# A minibinder for the ATP synthase delta subunit

## The starting interface

The starting design was a 66-residue, three-helix minibinder against ATP synthase subunit delta from Candidatus Kaiserbacteria.

Target: MDRLITTYAQLMLAYAPEKVRASMEKRGHGKLWKRTLRKALLLAGKSTARTEPVVILARESDKQKHAENIAKSGGAEARVAIDASIVGGFILQKGFSRIDRSYKTALHTLYKKVTA

Starting binder: MSEKSKELIAAAILSVEPELKEMGIDAEEFAKDFIDYYEKSSSGEHAKEAENYLDILAIIVEKLLQ

A model of the two together, with the target as the first chain:
């Protein structure tokens, strides 16, 4: 329940509130509107970091290697964070959107395919 | 890390090159980055993670080449 309200509130940070409300009402969740709006206002006051784009790289030198693909994905102005565990490639995180082009994910995707 | 081990890891990754290509991943770049990660991680706090990735790679190769 709290996850549902938080999900709608996060959507209100990214999209027009009236569109989120219409979607909530279509799904039978209209009674959650006031709680969702309150949560969205609280998140908006605290969460400038959540709207800032972040690109995750395995190493600093990978920024130049992937610069064109990062920019095409909308991350040209993204803050860089280093996480060696992704092995290579990049992960772009923009608000609630995540584009994962990491080699860690490729490895796990192949593993799931061969073990399903 | 021995040069033989690097050679074997690279060969294993290149053996699944068609599958990596379907994901838009260059197998030689993958191999280079995997070896770099493994060398830097195998003796630190991420050593279990590095060994797990190697085990996963070995399983992938075994299943795809059968």
């Amino acid at each position: 329940m709290d996850r549902l309200i938080t999900t709608y509130a996060q959507l209100m940070l990214a999209y027009a509130p009236e569109k989120v409300r219409a979607s909530m009402e279509k799904r039978g969740h209209g009674k959650l509107w006031k709680r969702t709006l309150r949560k969205a206002l609280l998140l908006a006051g605290k969460s400038t970091a959540r709207t800032e784009p972040v690109v995750i790289l395995a190493r600093e030198s990978d920024k130049q290697k992937h610069a064109e693909n990062i920019a095409k994905s909308g991350g040209a102005e993204a803050r860089v964070a280093i996480d060696a565990s992704i092995v290579g490639g990049f992960i772009l995180q923009k608000g609630f959107s995540r584009i994962d082009r990491s080699y860690k994910t490729a490895l796990h995707t192949l593993y799931k395919k061969v073990t399903a | 890390m021995s040069e033989k081990s690097k050679e074997l890891i690279a060969a294993a990754i290149l053996s699944v090159e068609p599958e990596l290509k379907e994901m838009g991943i260059d197998a030689e770049e993958f191999a280079k980055d995997f070896i770099d990660y493994y060398e830097k991680s195998s003796s630190g706090e991420h050593a279990k993670e590095a060994e797990n990735y190697l085990d996963i790679l070995a399983i992938i190769v075994e299943k795809l080449l059968q």

Binder helix 2 lay across the target's Arg59, Lys65, Ala84, Ser85, Val87 and Tyr103, mixing salt bridges with aromatic packing. Helix 3 followed the target helix bearing Lys104, Leu107, Leu110, Tyr111 and Val114, while helix 1 reached the target's Ala106, Thr109 and Leu110.

The structures and binding effects described here, however plausible, were only computed, never measured. Each candidate carried binder mutations made on the parent sequence, the best design up to that point, and was compared with it.

## Along binder helices 2 and 3

The first candidate changed glutamate 29 to leucine and isoleucine 59 to tryptophan, and was predicted to bind far worse. In the parent, Glu29 formed a salt bridge with the target's Lys65, and Ile59 lay against the target's Tyr111. Leucine cannot pair with a charge and tryptophan needs much more room, but without a reliable model of the complex neither could be singled out.

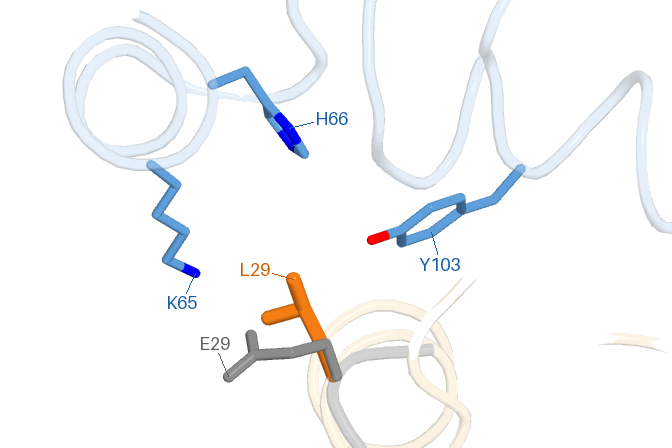
Glutamate 29 to leucine near the target's Lys65, His66 and Tyr103, with the old side chain gray, the new one orange and target residues blue. The close-ups each come from a single predicted structure, whose polar contacts are dashed; the discussion ignores those that don't recur across predictions.

Aspartate 36 to glutamate, with isoleucine 60 to threonine, gave worse predicted binding. The longer Glu36 kept the salt bridge to the target's Arg59 and also packed against it. The smaller, more polar Thr60 stayed on the target's Leu110 but traded Tyr111 for Val114. That trade may have been costly, although the two mutations could not be separated.

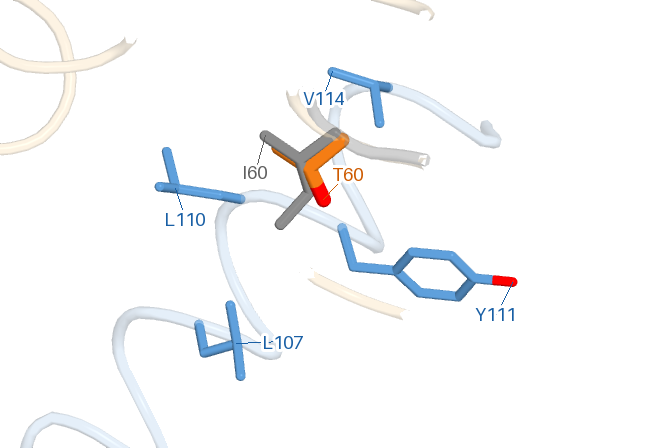
Isoleucine 60 to threonine beside the target's Leu107, Leu110, Tyr111 and Val114.

A candidate combining glutamate 49 to glutamine, isoleucine 59 to glutamine and isoleucine 60 to alanine was also predicted to bind worse. Its placement on the target was uncertain. Glu49 had touched the target's Ser85, and both isoleucines had covered the target's Tyr111, so stripping hydrophobic surface from helix 3 was a plausible cause.

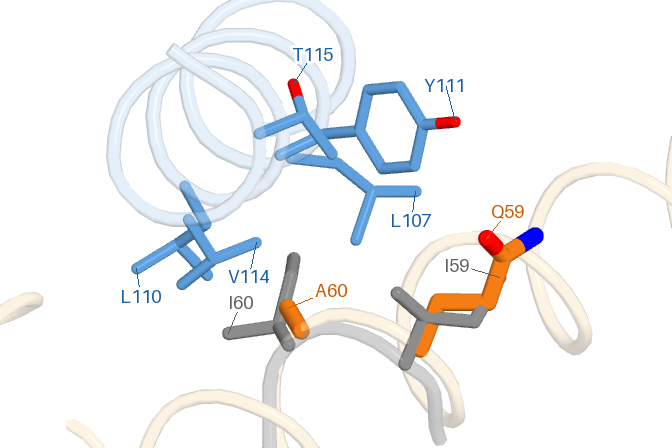
Isoleucine 60 to alanine and isoleucine 59 to glutamine near the target's Leu107, Leu110, Tyr111 and Val114.

Glutamate 49 to leucine, tyrosine 53 to histidine and aspartate 55 to phenylalanine together worsened predicted binding, and no dependable pose emerged. The parent's Tyr53 had hydrogen-bonded to the backbone of the target's Ser85 and packed against Val87, Lys104 and Leu107. The smaller, polar histidine may have suited that largely nonpolar site poorly. Binder Asp55 had made no lasting contact.

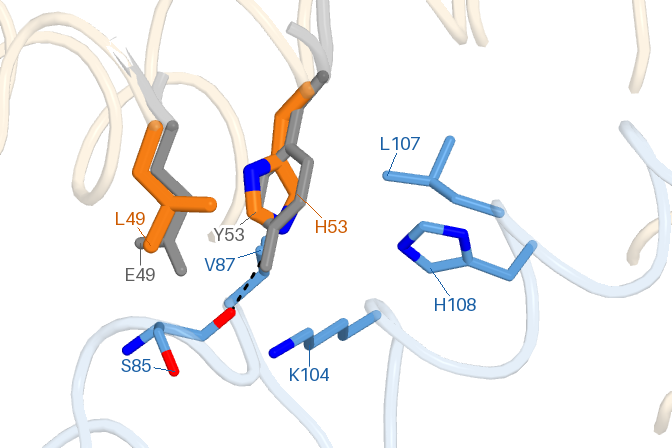
Tyrosine 53 to histidine and glutamate 49 to leucine near the target's Ser85, Val87, Lys104 and Leu107.

## Around the target's 84–88 segment and nearby helices

With methionine 23 to isoleucine and tyrosine 37 to leucine, the binder was predicted to bind worse. The flexible Met23 had reached the target's Ala106, Thr109 and Leu110, and the Tyr37 ring had covered the target's Ala84, Ser85 and Val87. Shorter, branched side chains might have spanned these surfaces less well, but the modelled complex was too uncertain to tell. The starting design remained the parent.

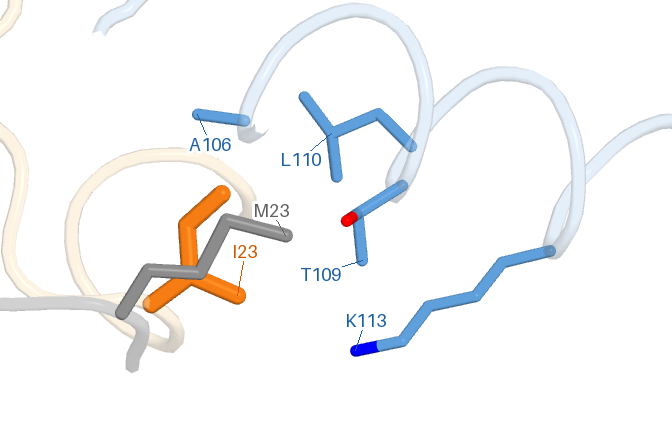
Methionine 23 to isoleucine beside the target's Ala106, Thr109 and Leu110.

The next candidate, glutamate 29 to aspartate with tyrosine 37 to phenylalanine, was predicted to bind better. Asp29 kept the salt bridge to the target's Lys65, packed against that lysine and Tyr103, and gained a hydrogen bond to the tyrosine. Phe37 covered the same target residues as before, suggesting that the hydroxyl was dispensable. The shorter acid's added contacts were a possible source of the gain, and both mutations entered the parent sequence.

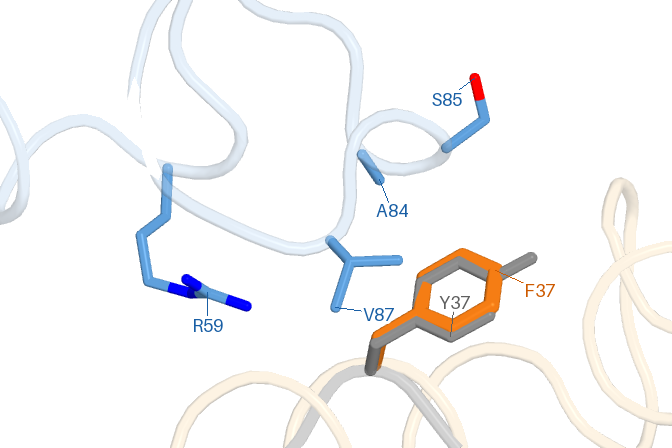
Tyrosine 37 to phenylalanine beside the target's Arg59, Ala84, Ser85 and Val87.

Aspartate 33 to serine and tyrosine 53 to leucine improved predicted binding again and were carried forward. Ser33 gave up salt bridges to the target's Arg59 and Lys65, but kept a backbone hydrogen bond with Arg59 and no longer placed a negative charge near the target's Asp62. Leu53 lost the hydrogen bond to the target's Ser85 while staying on Lys104 and Leu107. Binder Phe34 and Leu57 now reached that same leucine, and Glu49 paired with the lysine. Relieved repulsion and rearranged packing may have outweighed the lost polar bonds.

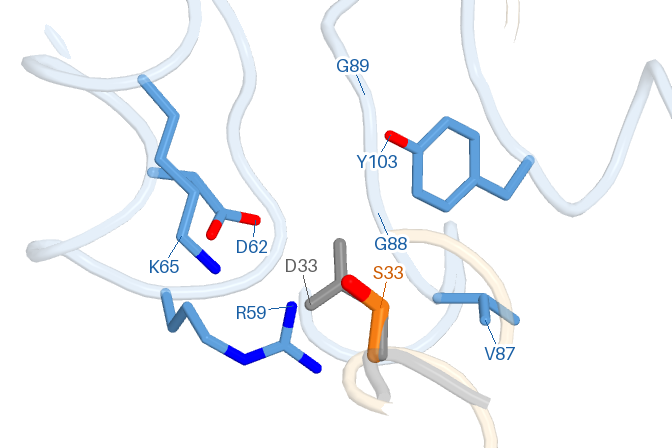
Aspartate 33 to serine among the target's Arg59, Asp62, Lys65, Val87 and Tyr103.

Alanine 11 to serine, paired with isoleucine 60 to threonine, was predicted to bind better, and this candidate became the parent. Position 11 had no steady contact in either form. Thr60 let go of the target's Leu107, as did binder Phe30 and Phe34, but held Leu110 and Tyr111. The contacts did not explain the gain. Since Thr60 had earlier accompanied a loss, its effect probably depended on the other mutations present.

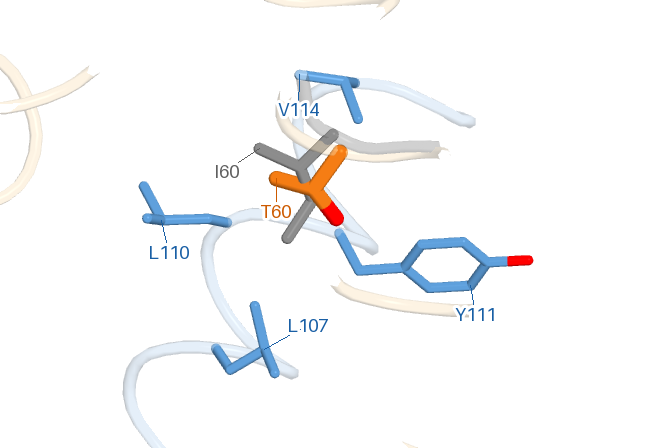
Isoleucine 60 to threonine with the target's Leu107, Leu110, Tyr111 and Val114.

## The aromatic residues of binder helix 2

Predicted binding became far worse with phenylalanine 34 to histidine and phenylalanine 37 to tryptophan. His34 still touched the target's Val87, and Trp37 kept the old packing while adding a hydrogen bond to the backbone of the target's Ala84. Lost contacts therefore did not account for the result. A polar ring against valine, or the bulk of tryptophan, may have been unfavorable.

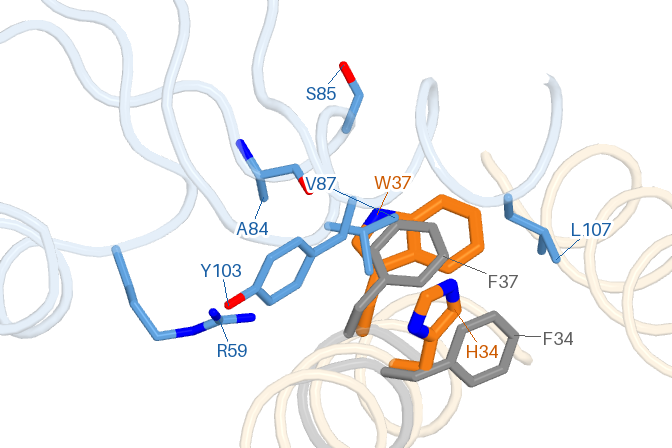
Phenylalanine 37 to tryptophan and phenylalanine 34 to histidine near the target's Ala84, Ser85, Val87 and Tyr103.

Phenylalanine 30 to glutamine, again with phenylalanine 37 to tryptophan, was likewise predicted to bind far worse. Gln30 stayed on the target's Tyr103 and hydrogen-bonded to its backbone. Trp37 bonded to the backbone of the target's Ala84 but now packed only against Val87. Tryptophan was a shared suspect, though both candidates had also replaced another phenylalanine with a polar residue. Neither was kept.

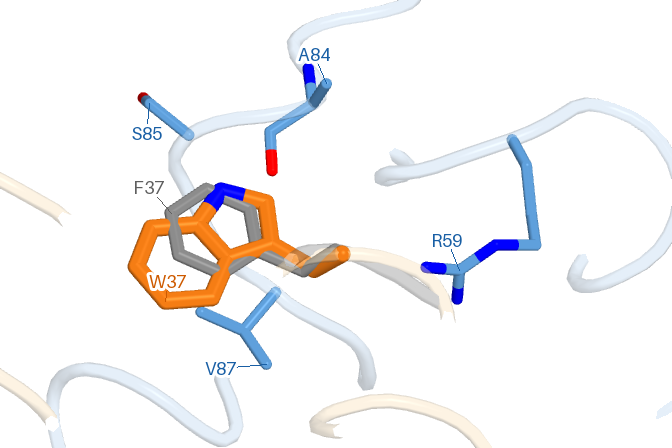
Phenylalanine 37 to tryptophan beside the target's Arg59, Ala84, Ser85 and Val87.

## The target's Lys65 and its 103–115 helix

Glutamate 22 to lysine with threonine 60 to isoleucine left predicted binding about the same, and the parent stood. Ile60 regained the target's Leu107, as did binder Phe30 and Phe34. Lys22 brought a positive charge near the target's Lys113, which also formed a salt bridge with binder Glu19. These effects may have cancelled, or may each have been small.

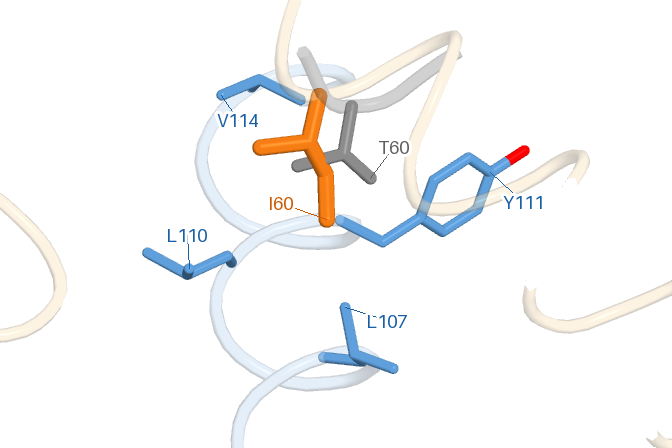
Threonine 60 to isoleucine near the target's Leu107, Leu110, Tyr111 and Val114.

Aspartate 29 to threonine, leucine 53 to aspartate and leucine 57 to phenylalanine made up a candidate predicted to bind far worse. It could not be placed reliably. The mutations removed the acid facing the target's Lys65, put a charge where leucine had rested on the target's His108, and enlarged a side chain against the target's Leu107. Any of these could have contributed.

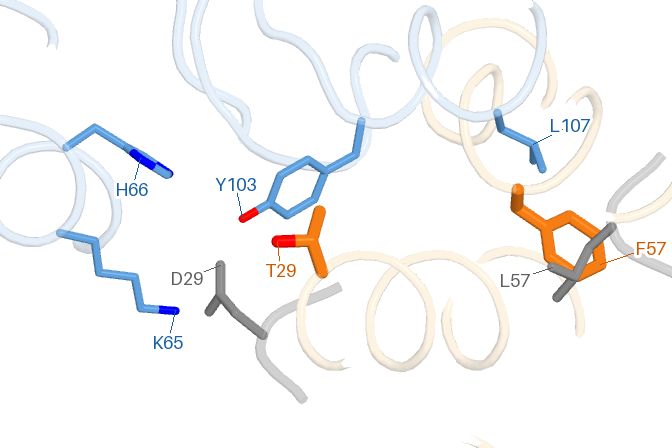
Aspartate 29 to threonine and leucine 57 to phenylalanine, laid onto the parent's pose near the target's Lys65, Tyr103 and Leu107.

When aspartate 29 to threonine came with glutamate 49 to tryptophan, the prediction was again far worse binding. Thr29 still touched the target's Tyr103 but lost the hydrogen bond to it and the salt bridge to Lys65. Trp49 packed against the target's Ser85 and Lys104 and bonded to the serine's backbone, but could not pair with the lysine's charge. The new packing apparently did not make up for leaving these lysines without their acidic partners.

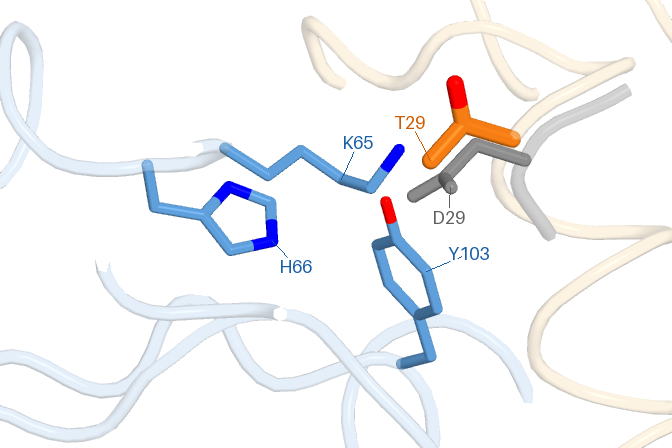
Aspartate 29 to threonine beside the target's Lys65, His66 and Tyr103.

Phenylalanine 34 to leucine plus isoleucine 56 to tyrosine was predicted to bind far worse, leaving the parent unchanged. Leu34 stayed on the target's Val87, and Tyr56 added His108 to its existing target partners, Leu107 and Tyr111. Binder Ser33, however, lost its backbone hydrogen bond with the target's Arg59. The altered side-chain sizes may have disturbed the seating of helix 2, despite the wider contact.

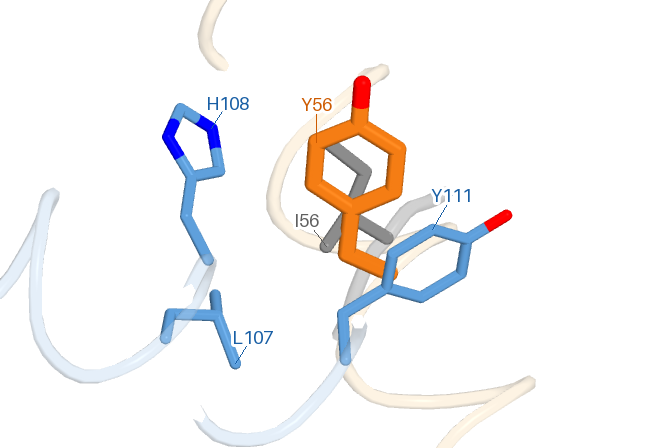
Isoleucine 56 to tyrosine beside the target's Leu107, His108 and Tyr111.

## Outlying positions and interface edges

Serine 5 to glutamate, tyrosine 38 to methionine and glutamate 62 to lysine yielded a candidate predicted to bind better, which became the parent sequence. None of these positions touched the target steadily, before or after. Effects on the binder's own fold or charge distribution were possible, but the contacts offered no explanation.

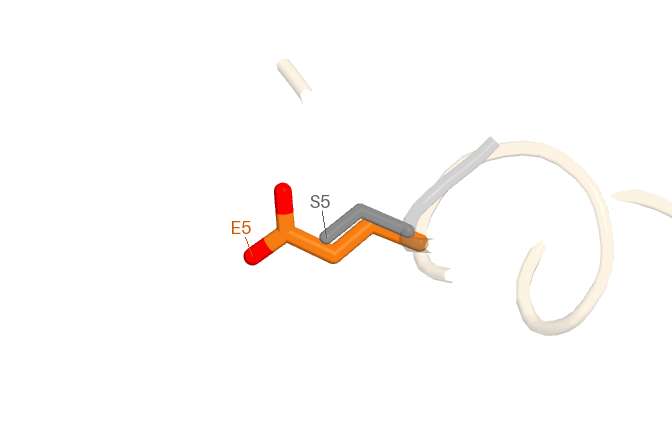
Serine 5 to glutamate, with no target residue close enough to be drawn.

Changing leucine 57 to isoleucine and leucine 64 to asparagine gave far worse predicted binding. Ile57 stayed on the target's Leu107, but the polar Asn64 no longer touched the target's Val114. Binder Leu53 slipped from the target's Lys104 and His108 to Leu107, and Thr60 moved from the target's Tyr111 to Val114. Losing the hydrophobic contact at its end, or adding a beta-branched residue, may have unsettled helix 3.

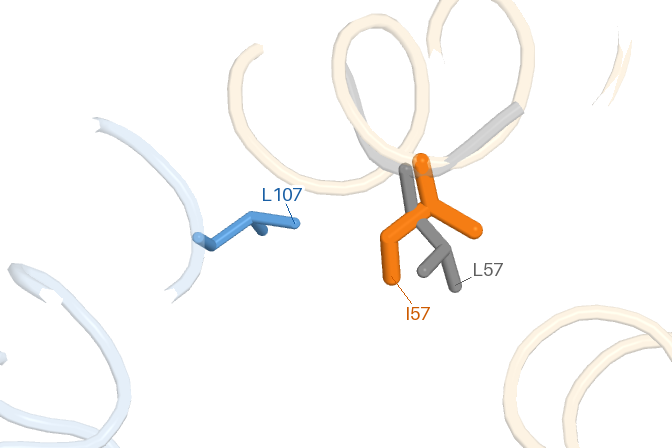
Leucine 57 to isoleucine beside the target's Leu107.

A candidate with aspartate 29 to glutamate and threonine 60 to isoleucine was predicted to bind far worse. The binder shifted, and neither new residue kept a steady contact. Binder Leu53 and Ile56 also lost packing on the target helix. Both restored residues had made contacts in the starting design, and Ile60 had been tolerated alongside Lys22. The longer acid may have fitted the revised interface poorly, but it was not tested alone.

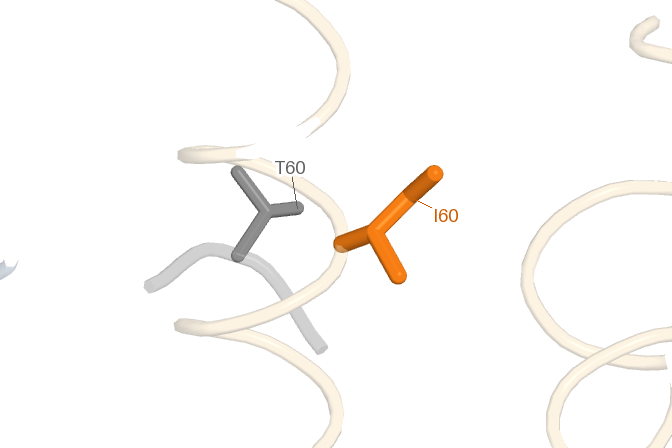
Threonine 60 to isoleucine, with the parent binder laid onto the candidate's pose and no target residue close enough to be drawn.

## The resulting design

The best design was the parent that had acquired Glu5, Met38 and Lys62, on top of Ser11, Asp29, Ser33, Phe37, Leu53 and Thr60. It was predicted to bind far better than the starting design, with a confidently modelled interface.

Final binder: MSEKEKELIASAILSVEPELKEMGIDAEDFAKSFIDFMEKSSSGEHAKEAENLLDILAITVKKLLQ

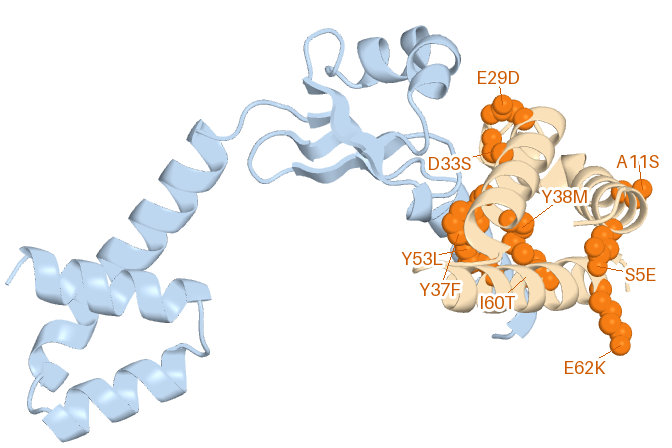
The whole final complex, with the target pale blue, the binder pale orange and side chains that differ from the start as orange spheres.

## What this target wants from a binder

Because mutations always came in groups, preferences at single positions remained inferences. The predictions favored acids facing the target's basic residues: binder Asp29 at Lys65 and Tyr103, Asp36 at Arg59, and Glu49 at Lys104. At binder position 33, close to the target's Asp62, they favored a small, neutral serine.

They also favored binder phenylalanines at 30, 34 and 37 over the target's Tyr103, Val87 and Ala84–Ser85, respectively. Along the target helix from Lys104 to Val114, the preferred surface was mostly aliphatic: binder Met23, Leu53, Ile56, Leu57, Ile59 and Leu64, with threonine or isoleucine at 60 depending on context.

The changes to avoid, by these predictions, were removing the acid at binder position 29, adding larger rings at 37, 49, 56, 57 or 59, and placing polar side chains at 30, 34, 53, 59 or 64. An extra hydrogen bond or wider contact did not by itself signal better predicted binding.